# Review of a minibinder against an asterid Agenet domain-containing protein

The surface covered by the binder was a patch of beta strands and neighbouring loops on an Agenet domain-containing protein from asterids, whose sequence here may represent just one domain. The patch mixed aromatic and aliphatic side chains with polar and charged ones.

Target sequence: MSDPDHFKKGTEVEVSSNDNGFRGAWYAGTVVKSKNNKRSMVVEYKTLMADESGTKPLRETLDVVQLRPLPPREKRQVDFKFSDEVDAYYNDGWWEGVITGVVPGDRYSVFFRATREQLEFSRTELRLHREWVYGKWVPPLQEQEEEVASMLKCEP

Starting binder, 86 residues: MKSLEERIEEILKKRFKDYEIDVSLDENNGALHIAVINKETGRIEVLLNIYKDDGKYHVEFYAKNPDAKKEIKEVIDEILEEIKKQ

The predicted pose of the binder on its target:
């Protein structure tokens, strides 16, 4: 459960969607105020708009469990590799996927298990995937490495 | 008449009986992408990328746990034989 002391007015956050079929997407916003003894937060979205004219940012009252801090940025440019878990930026949100290939032009092939789609993204549209669990990032910044195995098979 | 993707899916289902199998061919580079997905959690148990470079096949794989790693290693040759039938 998220710690409400992490979400003071003006804090940049990400919001999880409650809609069916959209779980795994995070939308950026800023905390406007707390309600219900800090169990709820009013969040103003960064890019989602309240009207079709696009003149007024959307605000919602959300349960604190739907919020997380803005994920930390990597200090260096990340070279994504096969099987890296990533978030891909699409339709104002970050969607979880996995790297399936490196494509010429600093692009990457990404598989989305929820939709069974394979799509291409540029490096700038991707970030390493992280979870916010009990007030901590998982994996921690210094420990995200999994073994990738390669085998060469020769043709006769 | 079954496609290469369907034939590979059948091979994998023998070893990963209660999993969802996604097999796709990248038409731009000829790479074969395979995902073995836990039906209950939706998480990926195995990823495979098979591609041909300089006349040789290269296999990249990821397995979530040792049992999945053992299973996929035992079928890689079988998959390669299906690819070579093309």
């Amino acid at each position: 459960m998220s710690d409400p002391d992490h979400f003071k007015k003006g804090t940049e956050v990400e919001v999880s969607s409650n809609d069916n079929g959209f779980r795994g997407a995070w939308y950026a916003g800023t905390v406007v105020k707390s309600k219900n003894n800090k169990r709820s937060m009013v969040v103003e979205y960064k890019t989602l708009m309240a009207d079709e004219s696009g003149t007024k940012p959307l605000r919602e009252t959300l349960d604190v469990v739907q919020l997380r801090p803005l994920p930390p940025r990597e200090k260096r440019q990340v070279d994504f590799k096969f099987s890296d878990e990533v978030d891909a930026y699409y339709n104002d949100g970050w969607w979880e996927g996995v790297i399936t290939g490196v494509v010429p032009g600093d692009r990457y092939s990404v598989f989305f298990r929820a939709t069974r789609e394979q799509l291409e993204f540029s490096r700038t549209e991707l970030r390493l995937h992280r979870e916010w669990v009990y007030g901590k990032w998982v994996p921690p910044l210094q420990e995200q490495e999994e073994e990738v195995a390669s085998m060469l098979k020769c043709e006769p | 008449m079954k496609s290469l993707e369907e034939r590979i899916e059948e091979i994998l289902k023998k070893r990963f009986k209660d999993y969802e199998i996604d097999v796709s061919l990248d038409e731009n580079n000829g790479a074969l992408h395979i995902a073995v997905i836990n039906k209950e959690t939706g998480r990926i148990e195995v990823l495979l990328n098979i591609y041909k470079d300089d006349g040789k096949y290269h296999v990249e794989f990821y397995a979530k746990n040792p049992d999945a790693k053992k299973e996929i290693k035992e079928v890689i040759d079988e998959i390669l034989e299906e690819i070579k039938k093309q």

On the target, the site comprised strand residues S83, V98 to V103, S109, F111, R116 to Q118 and E120, with F82, P104 and R113 in loops. Every structure here, and every gain, loss or tie, was estimated by computation rather than measured.

A script chose the swaps. Each candidate was built on and compared with the best design so far, called the template. The first template was the starting binder, which the model could not place on the target with confidence.

## E20L and D22V

With E20L and D22V, the candidate ranked worse. Two acidic side chains on the binder's first strand became hydrophobic, giving up any chance of salt bridges there. Neither version had a dependable pose, so no particular contact could be blamed.

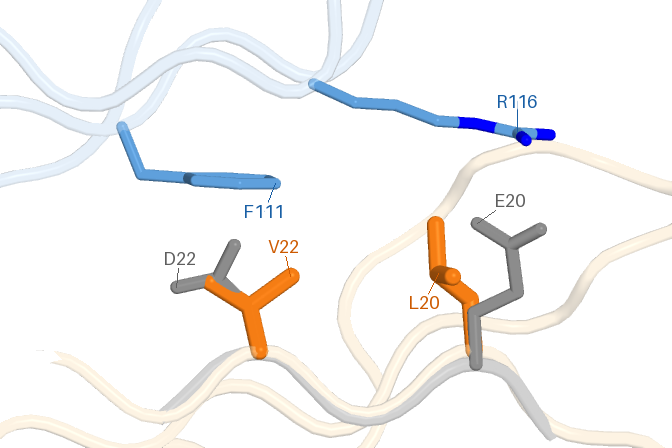
E20L and D22V near target F111 and R116, with the old binder laid onto the new pose; old side chains are gray, new ones orange and target residues blue. Only one of the repeated predictions is pictured each time, with dashes for its possible hydrogen bonds; the description keeps to bonds found in a majority of the models.

## E60V

E60V underperformed in silico. On the binder's fourth strand, a long acidic side chain gave way to a short, branched hydrophobic one. Valine generally suits strands, but the binder's placement remained uncertain.

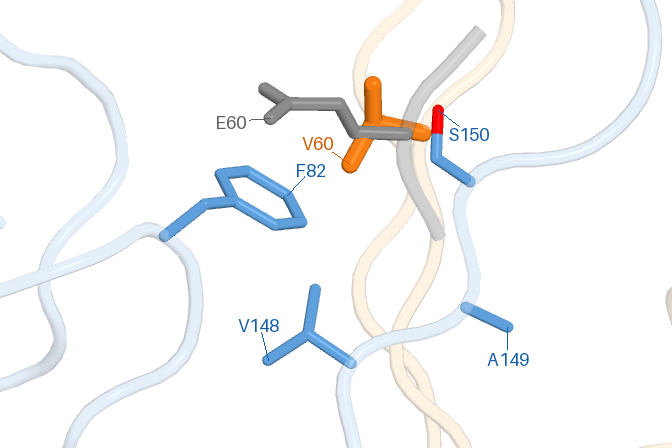
E60V with target F82, V148, A149 and S150.

## N49H and E60Q

Pairing N49H with E60Q weakened the modelled interaction. The first put an imidazole ring on the binder's third strand, and the second removed a charge next door while preserving side-chain length. No reliable pose emerged, and their effects could not be separated.

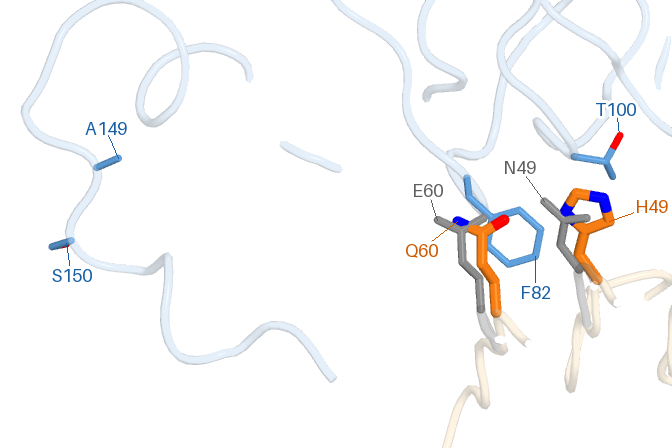
N49H and E60Q with target F82, T100, A149 and S150.

## E60N

E60N ranked below the template, again without a credible pose. Valine, glutamine and asparagine all lacked the charge of binder E60, hinting that it was useful, although glutamine had been tried only alongside another swap.

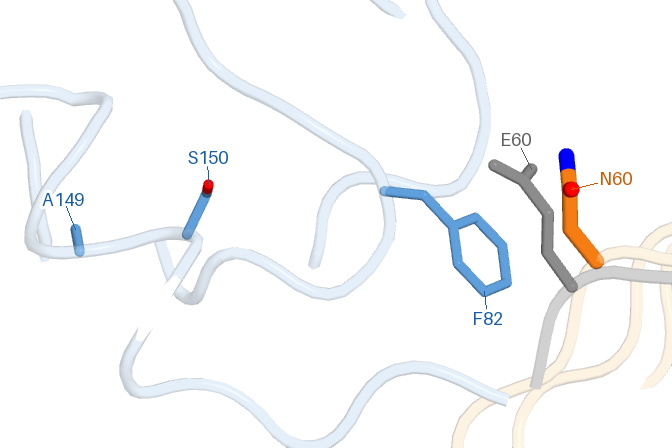
E60N beside target F82, A149 and S150.

## L48N and Y62H

The candidate carrying L48N and Y62H underperformed in silico. A hydrophobic residue on the binder's third strand became polar, and an aromatic ring on the fourth became smaller. Both reduced nonpolar surface, but no trustworthy contacts were available to explain the result.

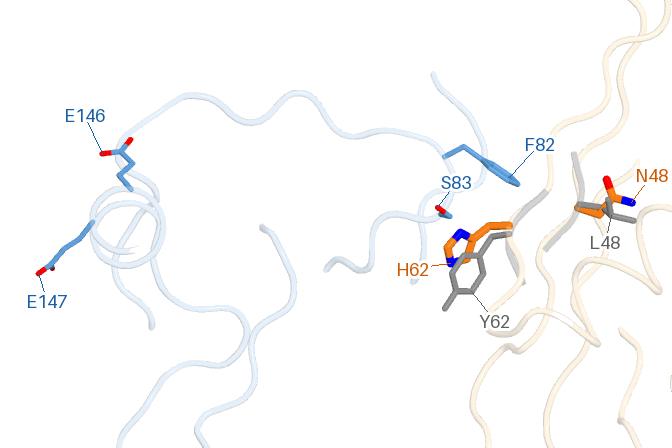
L48N and Y62H with target F82, S83, E146 and E147.

## A35S and F61I

A35S together with F61I ranked worse. Serine added a hydroxyl to the binder's second strand, while isoleucine replaced an aromatic ring on the fourth. The complex stayed poorly defined, leaving the cause open.

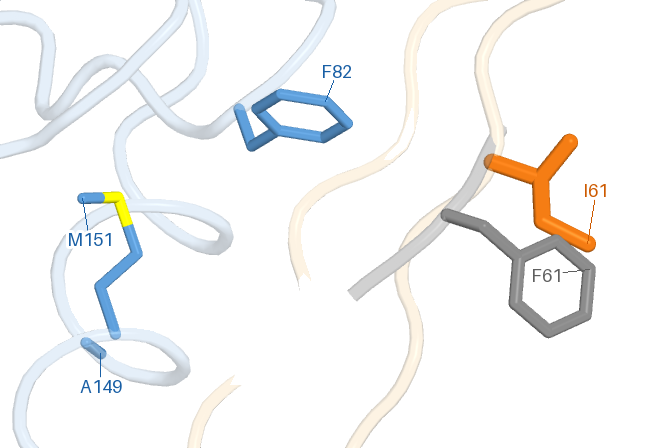
F61I with target F82, A149 and M151.

## N49D and K52L

Under N49D and K52L, the modelled interaction got weaker. Adding an acid and removing a base made the binder's third strand more negative. Without a settled pose, the loss could not be traced to charge or to either swap.

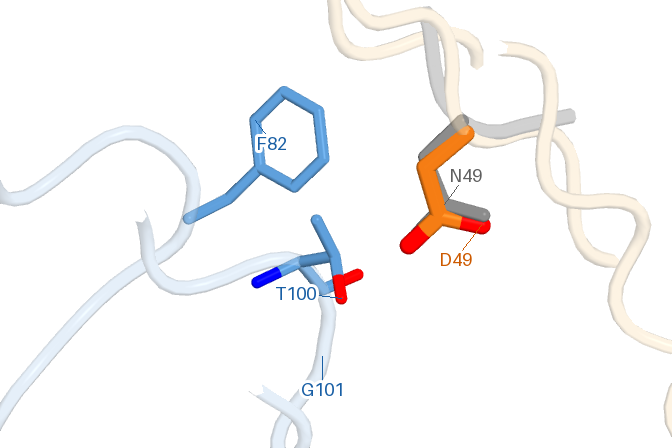
N49D near target F82, T100 and G101.

## L47Y

L47Y ranked worse than the template. Tyrosine brought a larger, flatter side chain with a polar tip to the binder's third strand, and the model still found no convincing placement.

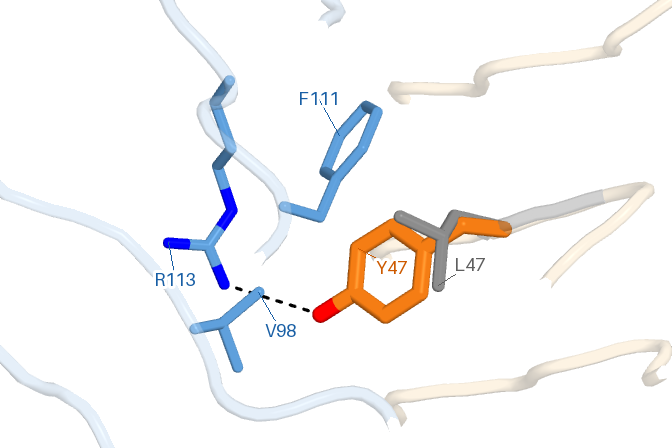
L47Y with target V98, F111 and R113, the old binder laid onto the new pose.

## L47K

L47K underperformed in silico, with the pose still unresolved. Neither a flexible, charged side chain nor an aromatic one had matched leucine, suggesting that binder position 47 preferred a compact aliphatic group.

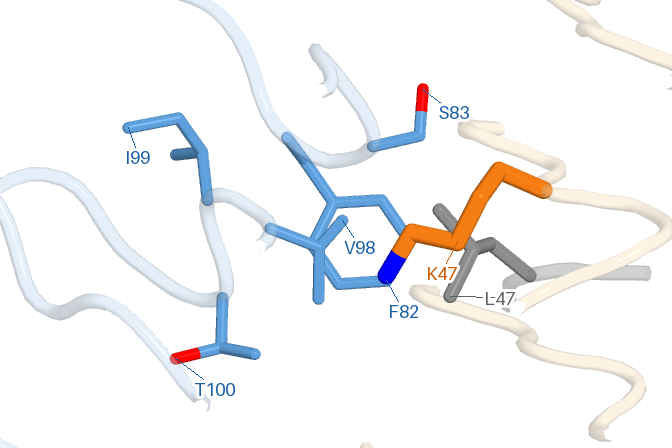
L47K with target F82, S83, V98, I99 and T100.

## A35V

A35V made the modelled interaction far stronger. The alanine version had no dependable pose, whereas the candidate docked with V35, on the binder's second strand, against target F111.

Valine's extra methyl groups plausibly supplied the nonpolar surface needed to meet that ring, and its branched shape also favors strands. This reading fitted the earlier candidate containing the small, polar S35, though that one carried a second swap. The A35V candidate became the template.

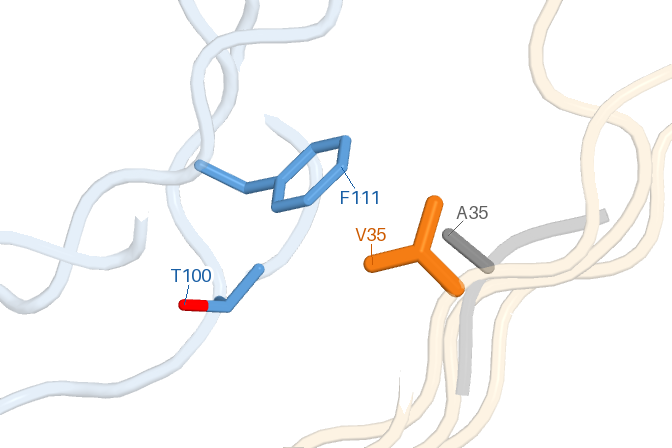
A35V with target T100 and F111.

## R43K and L47A

Combining R43K with L47A ranked far worse. In the template, binder loop residue R43 lay near the similarly charged target R113, and binder L47 rested against target F82, S83 and V98. The candidate could no longer be placed reliably.

Lysine kept the positive charge, while alanine removed most of a hydrophobic side chain. Lost packing was the likelier cause, consistent with leucine's advantage over tyrosine and lysine, but neither swap was tested alone.

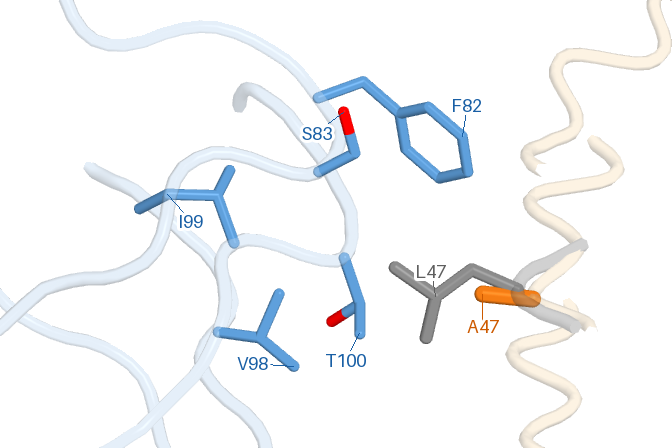
L47A with target F82, S83, V98, I99 and T100, the variant laid onto the earlier design's pose.

## N29H

N29H outperformed the template in silico. Asparagine in this binder loop had only grazed target V103, whereas histidine packed against it and hydrogen-bonded to target E120. The pose shifted, and binder D22 came into contact with target R116.

An imidazole offers both a flat face and a hydrogen-bond donor, which probably suited a spot where a valine neighboured an acid. H29 was carried forward with V35.

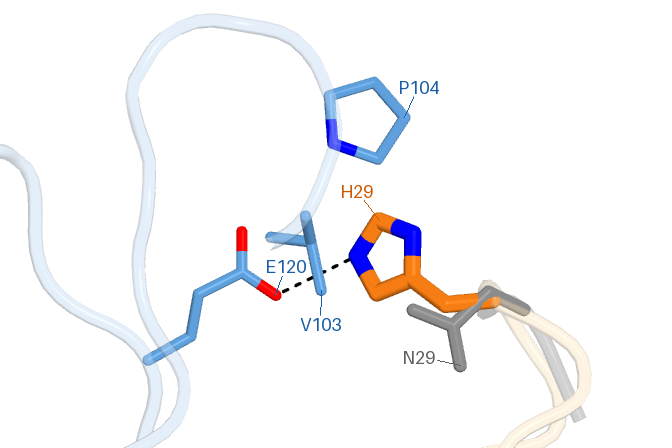
N29H with target V103, P104 and E120, the old binder laid onto the new pose.

## D26Q

D26Q weakened the modelled interaction sharply. D26, on the binder's first strand, had sat near target E120, a pairing of like charges, while glutamine made no lasting target contact.

The pose moved, breaking the packing of binder D22 on target R116 and binder S24 on target Q118. Binder H33 also traded its hydrogen bond to target S109 for one to Q118. Aspartate may have helped maintain the binding geometry, outweighing any repulsion. The template kept D26.

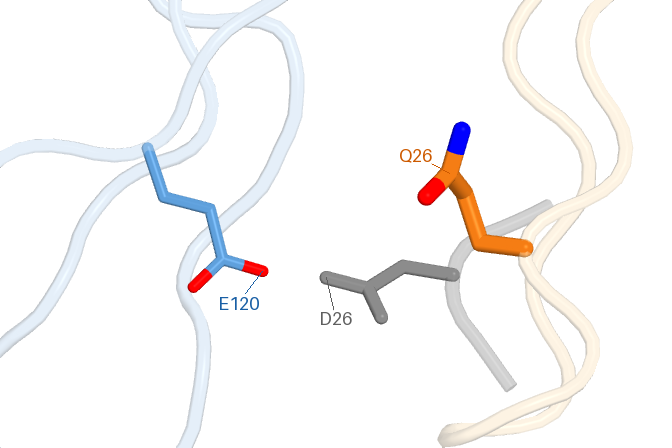
D26Q beside target E120.

## E20G and H33F

The E20G and H33F candidate ranked far worse and had no reliable pose. Binder E20 had packed against target R116 and formed a salt bridge with it. H33, on the binder's second strand, had lain against target T100, S109 and Q118, hydrogen-bonding to S109 and the T100 backbone.

Glycine removed the acid and could have loosened the strand, while phenylalanine kept a ring but could not make those hydrogen bonds. Either change might have accounted for the loss.

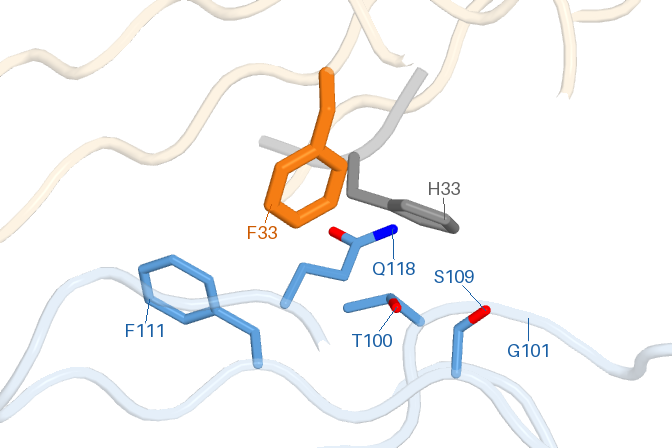
H33F with target T100, G101, S109, F111 and Q118.

## K64N

K64N left the ranking essentially unchanged. Neither lysine nor asparagine in this binder loop held a persistent target contact, so the position appeared to contribute little, even though the pose shifted. The swap was not retained.

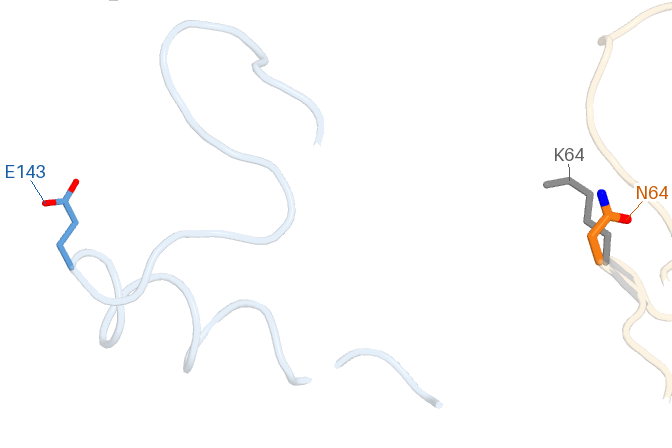
K64N with target E143.

## S24F and A31Q

With S24F and A31Q, the modelled interaction got stronger. On the binder's first strand, S24 had touched target Q118; phenylalanine kept that contact and also reached target F111. On the second strand, A31 had made no consistent contact, whereas glutamine hydrogen-bonded to the backbone of target V102.

Both added aromatic packing and the longer reach of an amide were plausible benefits, so neither swap earned sole credit. As the pose adjusted, binder H33 left target S109 and hydrogen-bonded to target Q118. That exchange of hydrogen bonds had also accompanied D26Q, so it could not by itself explain either outcome. Both swaps entered the template.

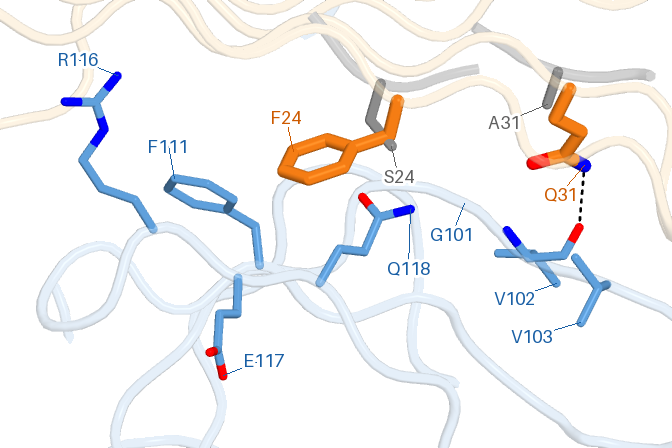
S24F and A31Q with target G101, V102, V103, F111, R116, E117 and Q118.

## E27K and H33D

E27K with H33D underperformed in silico by a wide margin. Binder loop position 27 had no stable target contact with either charge. At binder position 33, aspartate retained histidine's packing on target T100 and Q118 and the hydrogen bond to Q118, but lost contact with target G101. Binder N49 gained a hydrogen bond to the T100 backbone.

These modest changes did not fully explain so large a drop. Losing the ring and partly burying a charge may have been costly, but an indirect effect of E27K remained possible. Neither swap was kept.

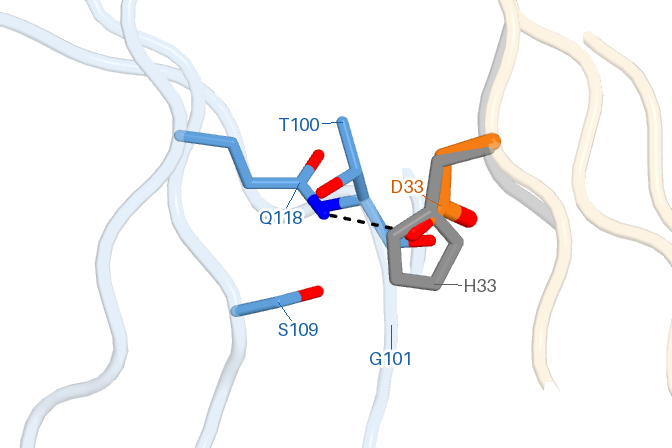
H33D with target T100, G101, S109 and Q118.

## The resulting design

The best design combined S24F, N29H, A31Q and A35V. It ranked far better than the start and had a confidently predicted interface.

Final binder: MKSLEERIEEILKKRFKDYEIDVFLDENHGQLHIVVINKETGRIEVLLNIYKDDGKYHVEFYAKNPDAKKEIKEVIDEILEEIKKQ

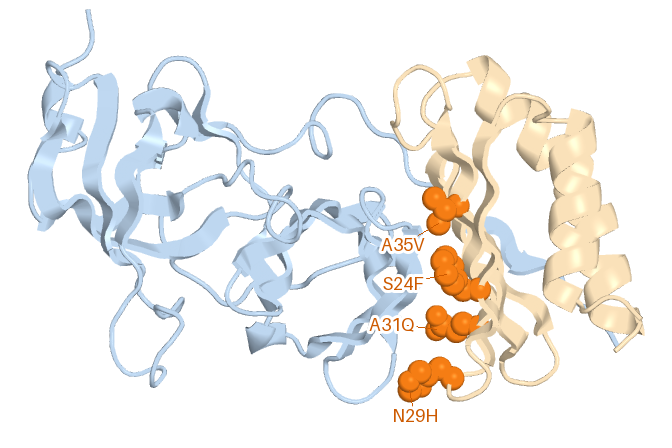
The whole final complex, with the target pale blue, the binder pale orange and side chains that differ from the start as orange spheres.

## What the predictions favored on this target

The predictions favored hydrophobic cover for target F111, supplied chiefly by binder F24, V35, I37 and I44. Valine at position 35 had the clearest support from a single swap. Beside it, binder L47 covered target F82, S83 and V98, with binder N49 and E60 also against F82 and Y62 against S83. Every candidate that replaced one of those four ranked worse, although most were tested before a reliable pose existed.

Around that packing, the predictions favored specific polar groups. Binder E20 and D22 formed salt bridges with target R116, H29 bridged target V103 and E120, and Q31 reached the target V102 backbone. Binder H33 lay across target T100, G101 and Q118 and seemed to need both a ring and hydrogen-bonding ability, though its replacements always came paired with other swaps.

The results argued against stripping the acids at binder positions 20, 22 and 60, replacing H33, or putting a small, charged or aromatic residue at 47. They also argued against removing a like-charge pair on sight: binder D26 sat near target E120, yet neutralizing it with glutamine made the predicted interaction far weaker.